# Fitting a nanobody around a tryptophan on survivin

A tryptophan on a short helix near the N-terminus was the landmark of this site on isoform 2 of baculoviral IAP repeat-containing protein 5, better known as survivin. The binder was a nanobody (VHH). All structures and binding outcomes here were computed, and none was measured.

Target sequence: MGAPALPQIWQLYLKNYRIATFKNWPFLEDCACTPERMAEAGFIHCPTENEPDLAQCFFCFKELEGWEPDDNPIEEHRKHSPGCAFLTVKKQMEELTVSEFLKLDRQRAKNKIVCMIENKD

Starting nanobody: ELQLVESGGGLVQAGGSLTVSCAASGFAVSTVVMGWSRQAPGKERELVAYIFVSGLTLYEDTVKGRFTISRDNAKNTLYLQMNSLKPEDTAMYYCARVDEEYGPRLYWGQGTQVTVSG

Modelled complex:
């Protein structure tokens, strides 16, 4: 059985769609890395049989695993992918113009291409 | 077959209002990001508005506060309500479907002309 189907990529710009990807996530309360905080940092849950806590940023495609309850998702994201433009967006999605959103999404598309090239070893 | 047919354009006075429509077939407007773009004579095409599957709407600065994008899923139709029209809004208006994998791809119809006088 493969990984669950992910939402259409533009929907992942919305936090609630990212939160919905977290299924059987072990850090639900009294943790720094709850599904809401993971989603706020840009992560989606991408579990595999061997990596049940695998999370990936929807924007830069960086994958992180081995999460601990006191991990700060934003700080872990910044530490491991400091160039991710999603981390620097100050506006809420509904505050962006069409042009601003498309400039941001061009960067996401470039990141996807880079990720695909790096994974073709 | 995927089709988009714009209608409802016409001549309006500055300060007036007009709604243009886009009838879609071959897909459901509720399942993809839809949008409007426009092209004035001698100018490059410019983006106007998008509506996301979630219902989130985004606008270009030049129309924000004056234009409203919406959809009627039962009629499979996209709308652009244009208020406080200005002569610079004169353009051919195109309905667009976004099909993005590496960035937005737009499929659009033949357009409907909006002309604002005065």
């Amino acid at each position: 059985m493969g990984a669950p189907a992910l939402p259409q990529i533009w929907q992942l710009y919305l936090k609630n769609y990212r939160i919905a990807t977290f299924k059987n996530w072990p850090f639900l309360e009294d943790c720094a890395c709850t599904p809401e905080r993971m989603a706020e940092a840009g992560f989606i849950h991408c579990p595999t049989e061997n990596e049940p806590d695998l999370a990936q940023c929807f924007f830069c495609f960086k994958e992180l695993e081995g999460w601990e309850p006191d991990d700060n998702p934003i700080e872990e994201h910044r530490k491991h992918s400091p160039g991710c433009a999603f981390l620097t967006v100050k506006k809420q999605m509904e505050e962006l113009t069409v042009s601003e959103f498309l400039k941001l999404d061009r960067q996401r598309a470039k990141n996807k291409i880079v990720c695909m090239i790096e994974n073709k070893d | 077959e995927l089709q988009l047919v714009e209608s409802g354009g016409g001549l309006v006075q500055a300060g007036g209002s007009l709604t243009v429509s886009c009838a879609a077939s071959g897909f459901a407007v509720s399942t993809v990001v839809m949008g409007w773009s426009r092209q004035a004579p001698g100018k490059e095409r410019e983006l106007v508005a998008y509506i996301f599957v979630s219902g989130l709407t985004l606008y270009e600065d030049t129309v924000k506060g004056r234009f409203t994008i919406s959809r009627d899923n039962a009629k499979n139709t996209l709308y652009l309500q244009m208020n406080s029209l200005k002569p610079e809004d004169t353009a051919m208006y195109y309905c667009a479907r976004v099909d993005e994998e590496y960035g937005p791809r737009l499929y659009w119809g033949q357009g409907t002309q909006v002309t604002v006088s005065g």

Numbering is sequential along each chain and follows no antibody scheme. In the starting model, target Trp10 was surrounded by binder Val33 from CDR1, Tyr50 and Phe52 from CDR2, and Val98, Glu100 and Pro104 from CDR3. CDR2 also covered a hydrophobic patch that included target Met93, Val98, Phe101 and Leu102, while CDR3 reached along the long C-terminal helix to target Met116. Each round mutated the best design so far, called the parent sequence, and was compared with it.

## CDR1, CDR2 and the hydrophobic center

Round 1 made Leu58Arg in CDR2, where the leucine had rested against target Met93 and Phe101. As modeled, the mutation appeared to impair binding severely. No reliable pose emerged, so there were no new contacts to inspect. A likely explanation was that a charged side chain suited these nonpolar neighbors poorly.

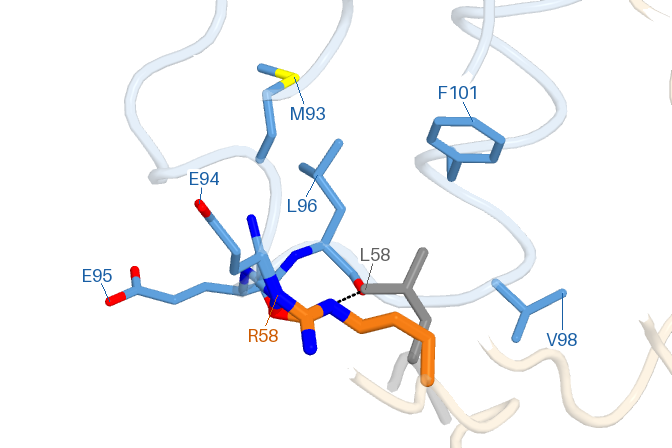
Leu58Arg is shown near target Met93, Leu96 and Phe101, with the old side chain gray, the new one orange and target residues blue. These views use one predicted model apiece and draw its polar contacts as dashes; a bond that most other predictions lack is treated as absent in the text.

Round 2 combined Val33Ile and Phe52Val. Both original residues had touched target Trp10, and the phenylalanine also met target Phe101. With these mutations, the nanobody was predicted to bind far worse, and its placement became uncertain. Losing the ring could have left a cavity, or isoleucine could have crowded the tryptophan.

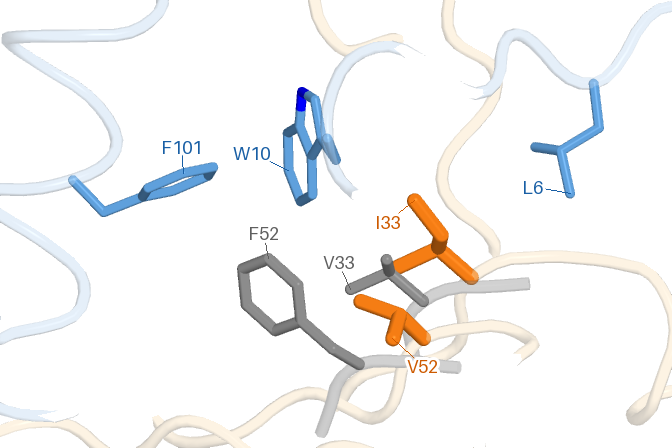
Phe52Val and Val33Ile are shown with target Leu6, Trp10 and Phe101.

Round 3 tried Thr31Ser in CDR1, where the threonine had only grazed target Gln8. Predicted affinity was essentially unaltered, and the parent sequence was kept. Serine made no lasting contact, although binder Glu101 gained a backbone hydrogen bond to target Arg108. The threonine's methyl group had presumably contributed little at this edge.

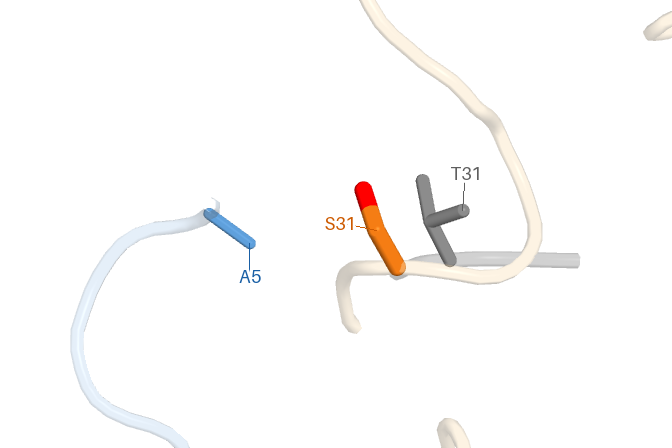
Thr31Ser is shown with target Ala5.

Round 4 paired Phe52Leu with Ser54Thr. The phenylalanine had contacted target Trp10 and Phe101, and the serine had lain against target Tyr17. By the prediction, the pair probably impaired binding greatly. No dependable complex was obtained, and this round could not separate the lost ring from the added branch at position 54.

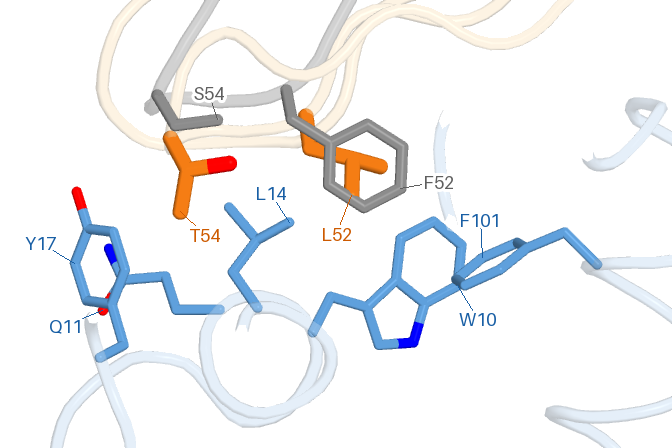
Ser54Thr and Phe52Leu are shown with target Trp10, Gln11, Tyr17 and Phe101.

Round 5 introduced Val33Leu and Ser54Arg, replacing residues that had touched target Trp10 and Tyr17, respectively. Together they seemed to diminish computed affinity sharply, leaving no trustworthy pose. Both side chains grew, so crowding at either position was plausible.

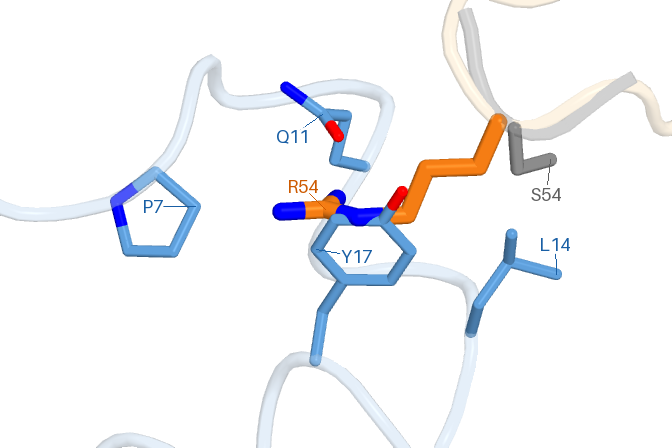
Ser54Arg is overlaid on the parent pose near target Gln11, Leu14 and Tyr17.

Round 6 made Phe52Leu alone, removing the ring that had met target Trp10 and Phe101. In the model, this appeared to impair binding drastically, and the nanobody could not be placed with confidence. This mutation was therefore enough to explain round 4, leaving Ser54Thr unjudged. Since leucine is also hydrophobic, the two target aromatics probably needed the size and flat face of phenylalanine.

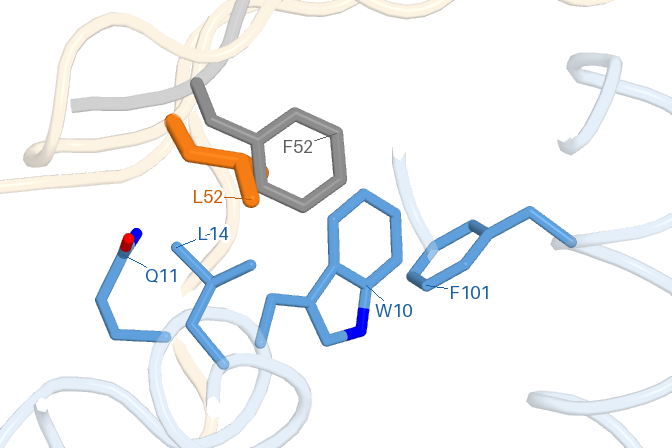
Phe52Leu is shown with target Trp10, Gln11, Leu14 and Phe101.

Round 7 joined Phe52Tyr, beside those same aromatics, with Tyr102Val in CDR3, where the tyrosine had leaned on target Met116. With both made, the nanobody was expected to bind much worse. No convincing pose remained. A hydroxyl at position 52 might have been buried without a partner, though the shortened CDR3 side chain could also have been responsible.

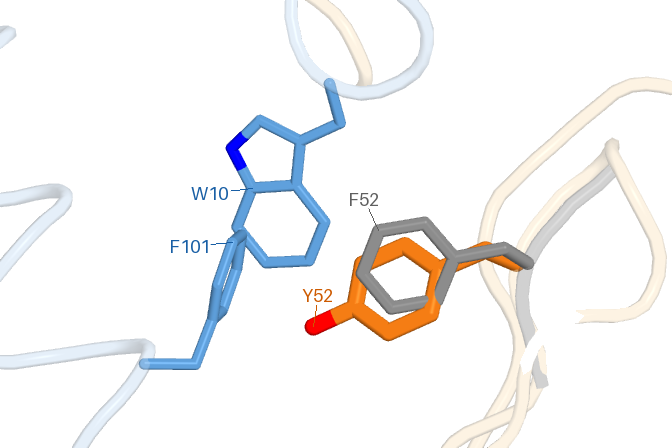
Phe52Tyr is overlaid on the parent pose beside target Trp10 and Phe101.

Round 8 brought in Tyr50Pro and Phe52Thr. The tyrosine had covered target Trp10, Val98 and Leu102, next to the phenylalanine's contacts with target Trp10 and Phe101. Predicted affinity was heavily compromised, with no settled binding geometry. The pair removed both rings, and proline, which lacks a backbone NH, may also have disturbed the strand supporting CDR2.

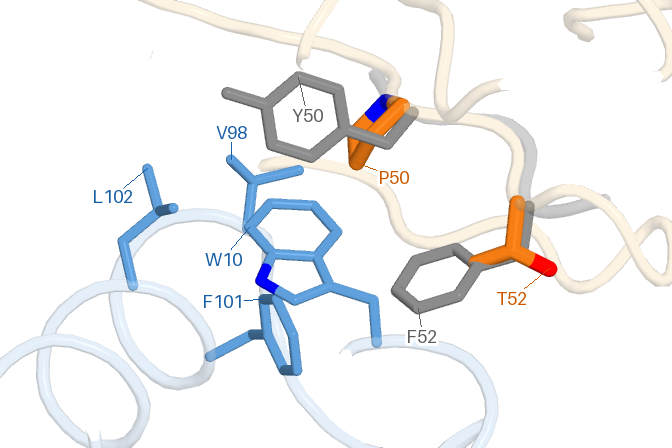
Tyr50Pro and Phe52Thr are overlaid on the parent pose with target Trp10, Val98, Phe101 and Leu102.

Round 9 tested Tyr50Phe with Leu58Trp. The tyrosine had touched target Trp10, Val98 and Leu102, and the leucine target Met93 and Phe101. The calculation indicated that these probably impaired binding badly, and it gave no reliable complex. The bulky indole was a reasonable suspect, but the lost tyrosine hydroxyl was not tested separately.

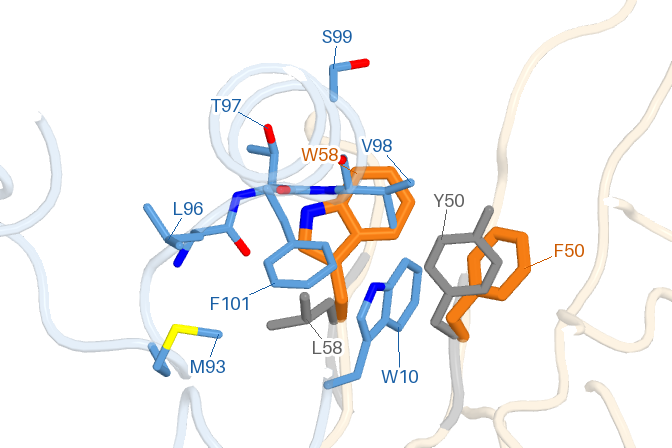
Tyr50Phe and Leu58Trp are overlaid on the parent pose with target Trp10, Met93, Val98 and Phe101.

## The CDR2 tip and its neighbors

Round 10 made Leu56Phe, where the leucine had lain against target Met93 and Glu94. The mutation seemed to enhance predicted affinity, and it entered the parent sequence. Phenylalanine kept those contacts and also reached target Leu14, while binder Leu58 picked up target Leu96. The larger ring probably bridged nonpolar surfaces from separate stretches of the target chain.

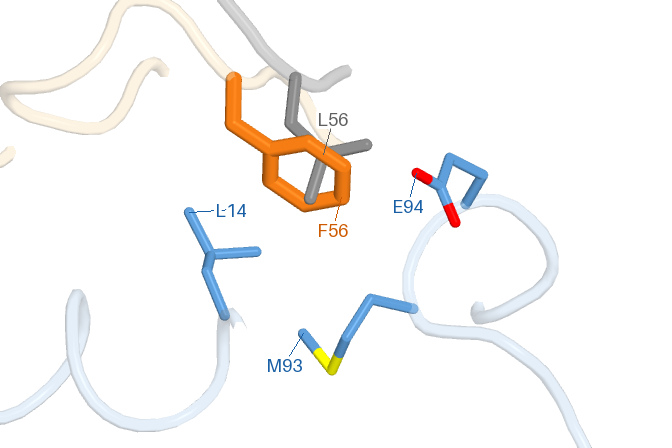
Leu56Phe is shown with target Leu14, Met93 and Glu94.

Round 11 combined Val53Tyr and Phe56Arg. The valine had sat against target Gln11, and the new phenylalanine against target Leu14, Met93 and Glu94. Modeled together, they appeared to impair binding severely, with no credible pose. Arginine may have sacrificed hydrophobic packing despite the nearby glutamate, or tyrosine may have been too large for position 53.

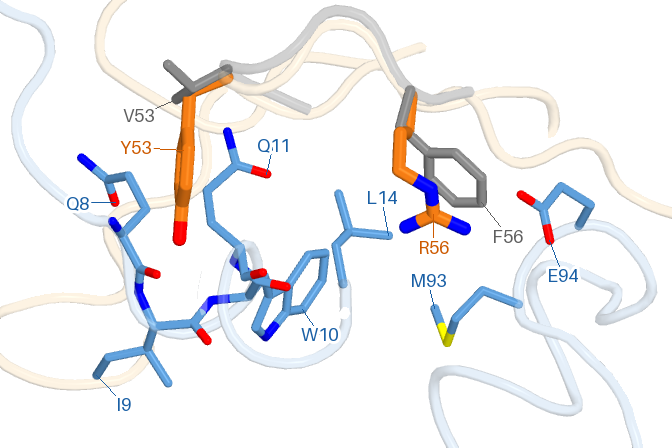
Phe56Arg and Val53Tyr are overlaid on the parent pose with target Gln11, Leu14, Met93 and Glu94.

Round 12 paired Val32Tyr with Leu58Phe. The CDR1 valine had just brushed target Gln8, while the leucine now contacted target Leu96 and Phe101. With this pair, the nanobody was predicted to bind far worse, and its position was unresolved. Like round 9, this suggested limited room at position 58, although both aromatic replacements came with a second mutation.

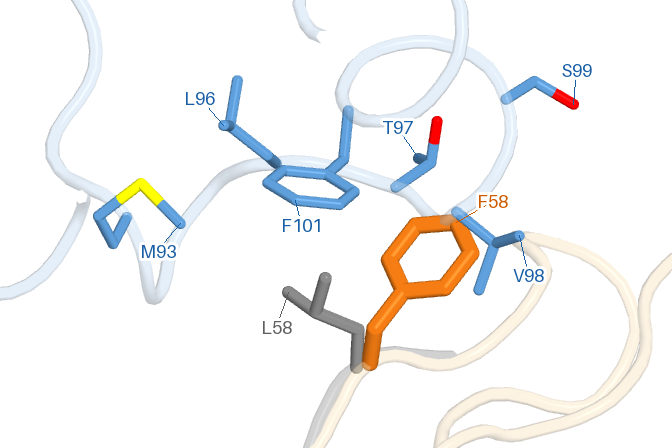
Leu58Phe is overlaid on the parent pose near target Met93, Leu96 and Phe101.

Round 13 tried Val53Pro, replacing the valine that had rested on target Gln11. Computed affinity was strongly compromised. With no dependable pose, contacts could not explain the loss. Proline restricts the backbone, and in this parent sequence it may have favored a loop shape that fitted poorly.

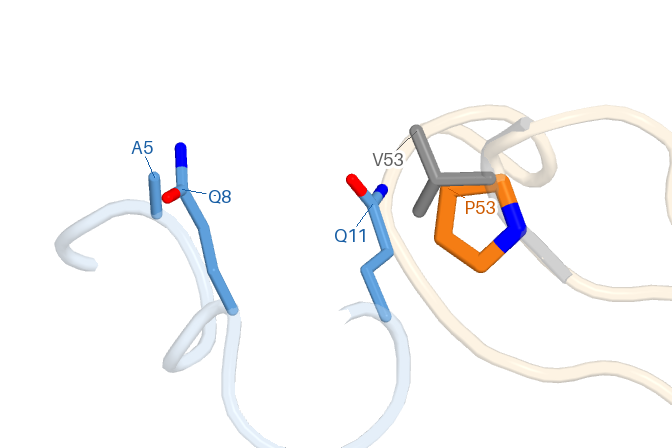
Val53Pro is shown with target Ala5, Gln8 and Gln11.

## CDR3 and CDR2 along the helices

Round 14 made Glu100Asp and Tyr102Pro in CDR3. The glutamate had touched target Trp10, hydrogen-bonded to the backbone of target Ile9 and Trp10, and formed a backbone hydrogen bond with target Arg108. The tyrosine had lain along target Lys112 and Met116. Judging by the model, the pair probably impaired binding.

Aspartate kept the bonds to target Ile9 and Trp10 and contacted target Gln8 and Ile9, but gave up the tryptophan packing and the arginine bond. Proline only skimmed target Arg108 and Lys112. Among other shifts, a backbone bond to target Gln8 passed from binder Thr31 to Val33, and binder Leu47 left target Val98. Reduced coverage of the long helix was a plausible cause, though neither mutation was isolated.

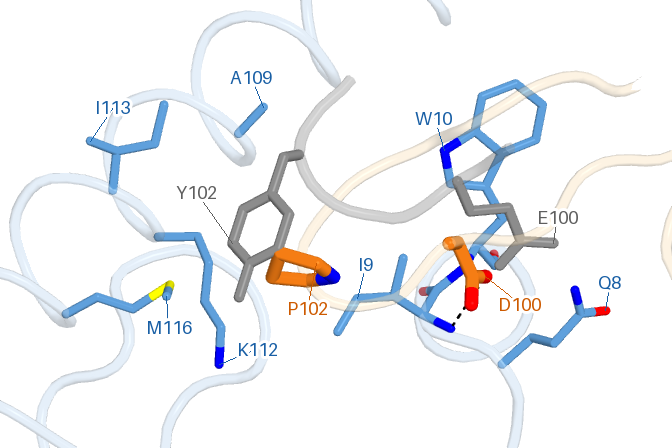
Glu100Asp and Tyr102Pro are shown with target Gln8, Ile9, Trp10, Lys112 and Met116.

Round 15 introduced Ser54Pro. In this parent sequence, the serine had hydrogen-bonded to target Gln11 and touched target Tyr17. The mutation seemed to diminish modeled affinity. Proline contacted target Leu14 and Tyr17 but lost the hydrogen bond. Binder Thr31, Leu58 and Asp61 also lost interactions with target Gln8, Leu96 and Thr97, respectively. The added nonpolar contact apparently did not repay the missing hydroxyl and altered seating.

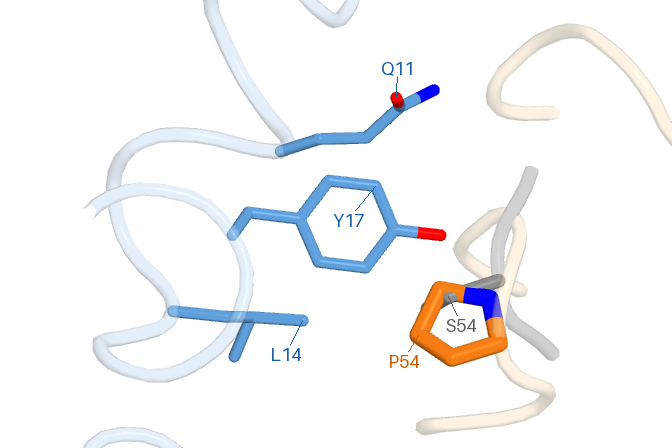
Ser54Pro is shown with target Gln11, Leu14 and Tyr17.

Round 16 tested Glu100Thr with Tyr102Phe. The glutamate had engaged target Ile9, Trp10 and Arg108, and the tyrosine target Lys112 and Met116. As modeled, the pair appeared to enhance binding, and both mutations joined Phe56 in the parent sequence.

Threonine kept the packing against target Trp10 and the backbone bond to target Arg108, and exchanged the other hydrogen bonds for one to target Gln8. Binder Thr31 lost its backbone bond to that glutamine. Phenylalanine still covered target Lys112 and Met116. A ring suits methionine and the hydrocarbon stem of lysine, so retaining it may have distinguished this pair from round 14, but the gain could not be assigned to either mutation.

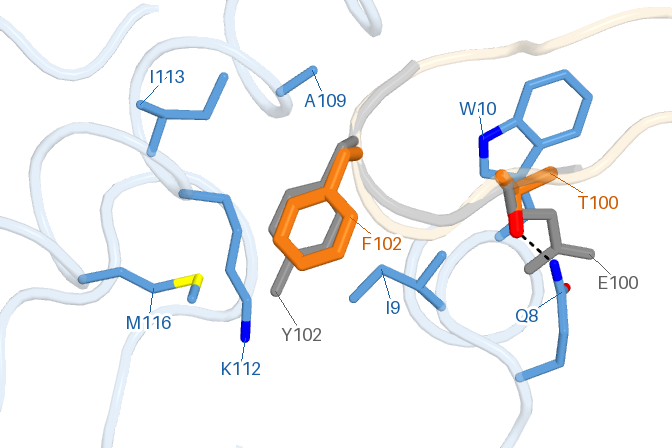
Glu100Thr and Tyr102Phe are shown with target Gln8, Trp10, Lys112 and Met116.

Round 17 combined Val53Pro with Leu106Tyr. The valine had contacted target Gln8 and Gln11, with a backbone hydrogen bond to the latter, while the CDR3 leucine had no persistent target contact. With both mutations, the nanobody was predicted to bind far better, and both were kept.

Proline rested against target Gln11 without the hydrogen bond, tyrosine only grazed target Leu102, and binder Glu101 gained contact with target Lys112. These modest changes did not explain so large a gain. The same proline had fared very badly in round 13, so its effect probably depended on Tyr106, on the CDR3 mutations from round 16, or on both. Leu106Tyr was never tried alone.

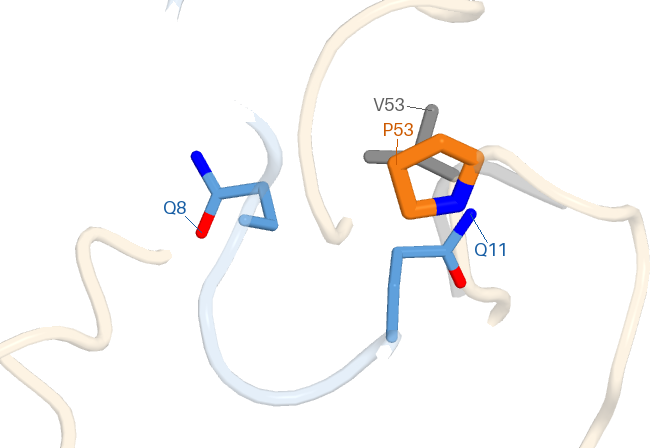
Val53Pro is shown with target Gln8 and Gln11.

## The whole interface

The best design carried Val53Pro, Leu56Phe, Glu100Thr, Tyr102Phe and Leu106Tyr. It had a confidently modeled interface and was predicted to bind far better than the starting nanobody.

Final nanobody: ELQLVESGGGLVQAGGSLTVSCAASGFAVSTVVMGWSRQAPGKERELVAYIFPSGFTLYEDTVKGRFTISRDNAKNTLYLQMNSLKPEDTAMYYCARVDTEFGPRYYWGQGTQVTVSG

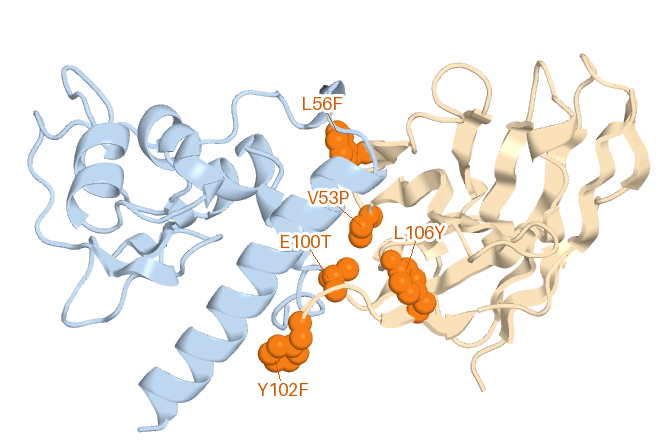
The final complex is shown with the target pale blue, the binder pale orange and side chains that differ from the start as orange spheres.

The predictions favored a closely fitted hydrophobic cradle for target Trp10, built from binder Val33, Tyr50, Phe52 and Pro104. Phenylalanine at 52 had the clearest support, since every variant lacking it fared far worse, including the lone leucine swap. Nearby, they favored leucine at 58, phenylalanine at 56 to span target Leu14 and Met93, and a small hydrogen-bonding residue at 54. Binder Tyr59 paired its backbone with target Val98, and binder Glu60 hydrogen-bonded to target Ser99, although neither position was varied.

In CDR3, the preferred combination was threonine at 100 and phenylalanine at 102, with binder Glu101 forming a salt bridge to target Lys112 in the final model. Proline at 53 was favored only alongside that loop and Tyr106, so those mutations were best treated as a set. The predictions argued against replacing Phe52, putting arginine at 58 or putting proline at 54. More tentatively, because the evidence came from paired mutations, they discouraged extra bulk at 33 or 58 and removal of the rings at 56 or 102.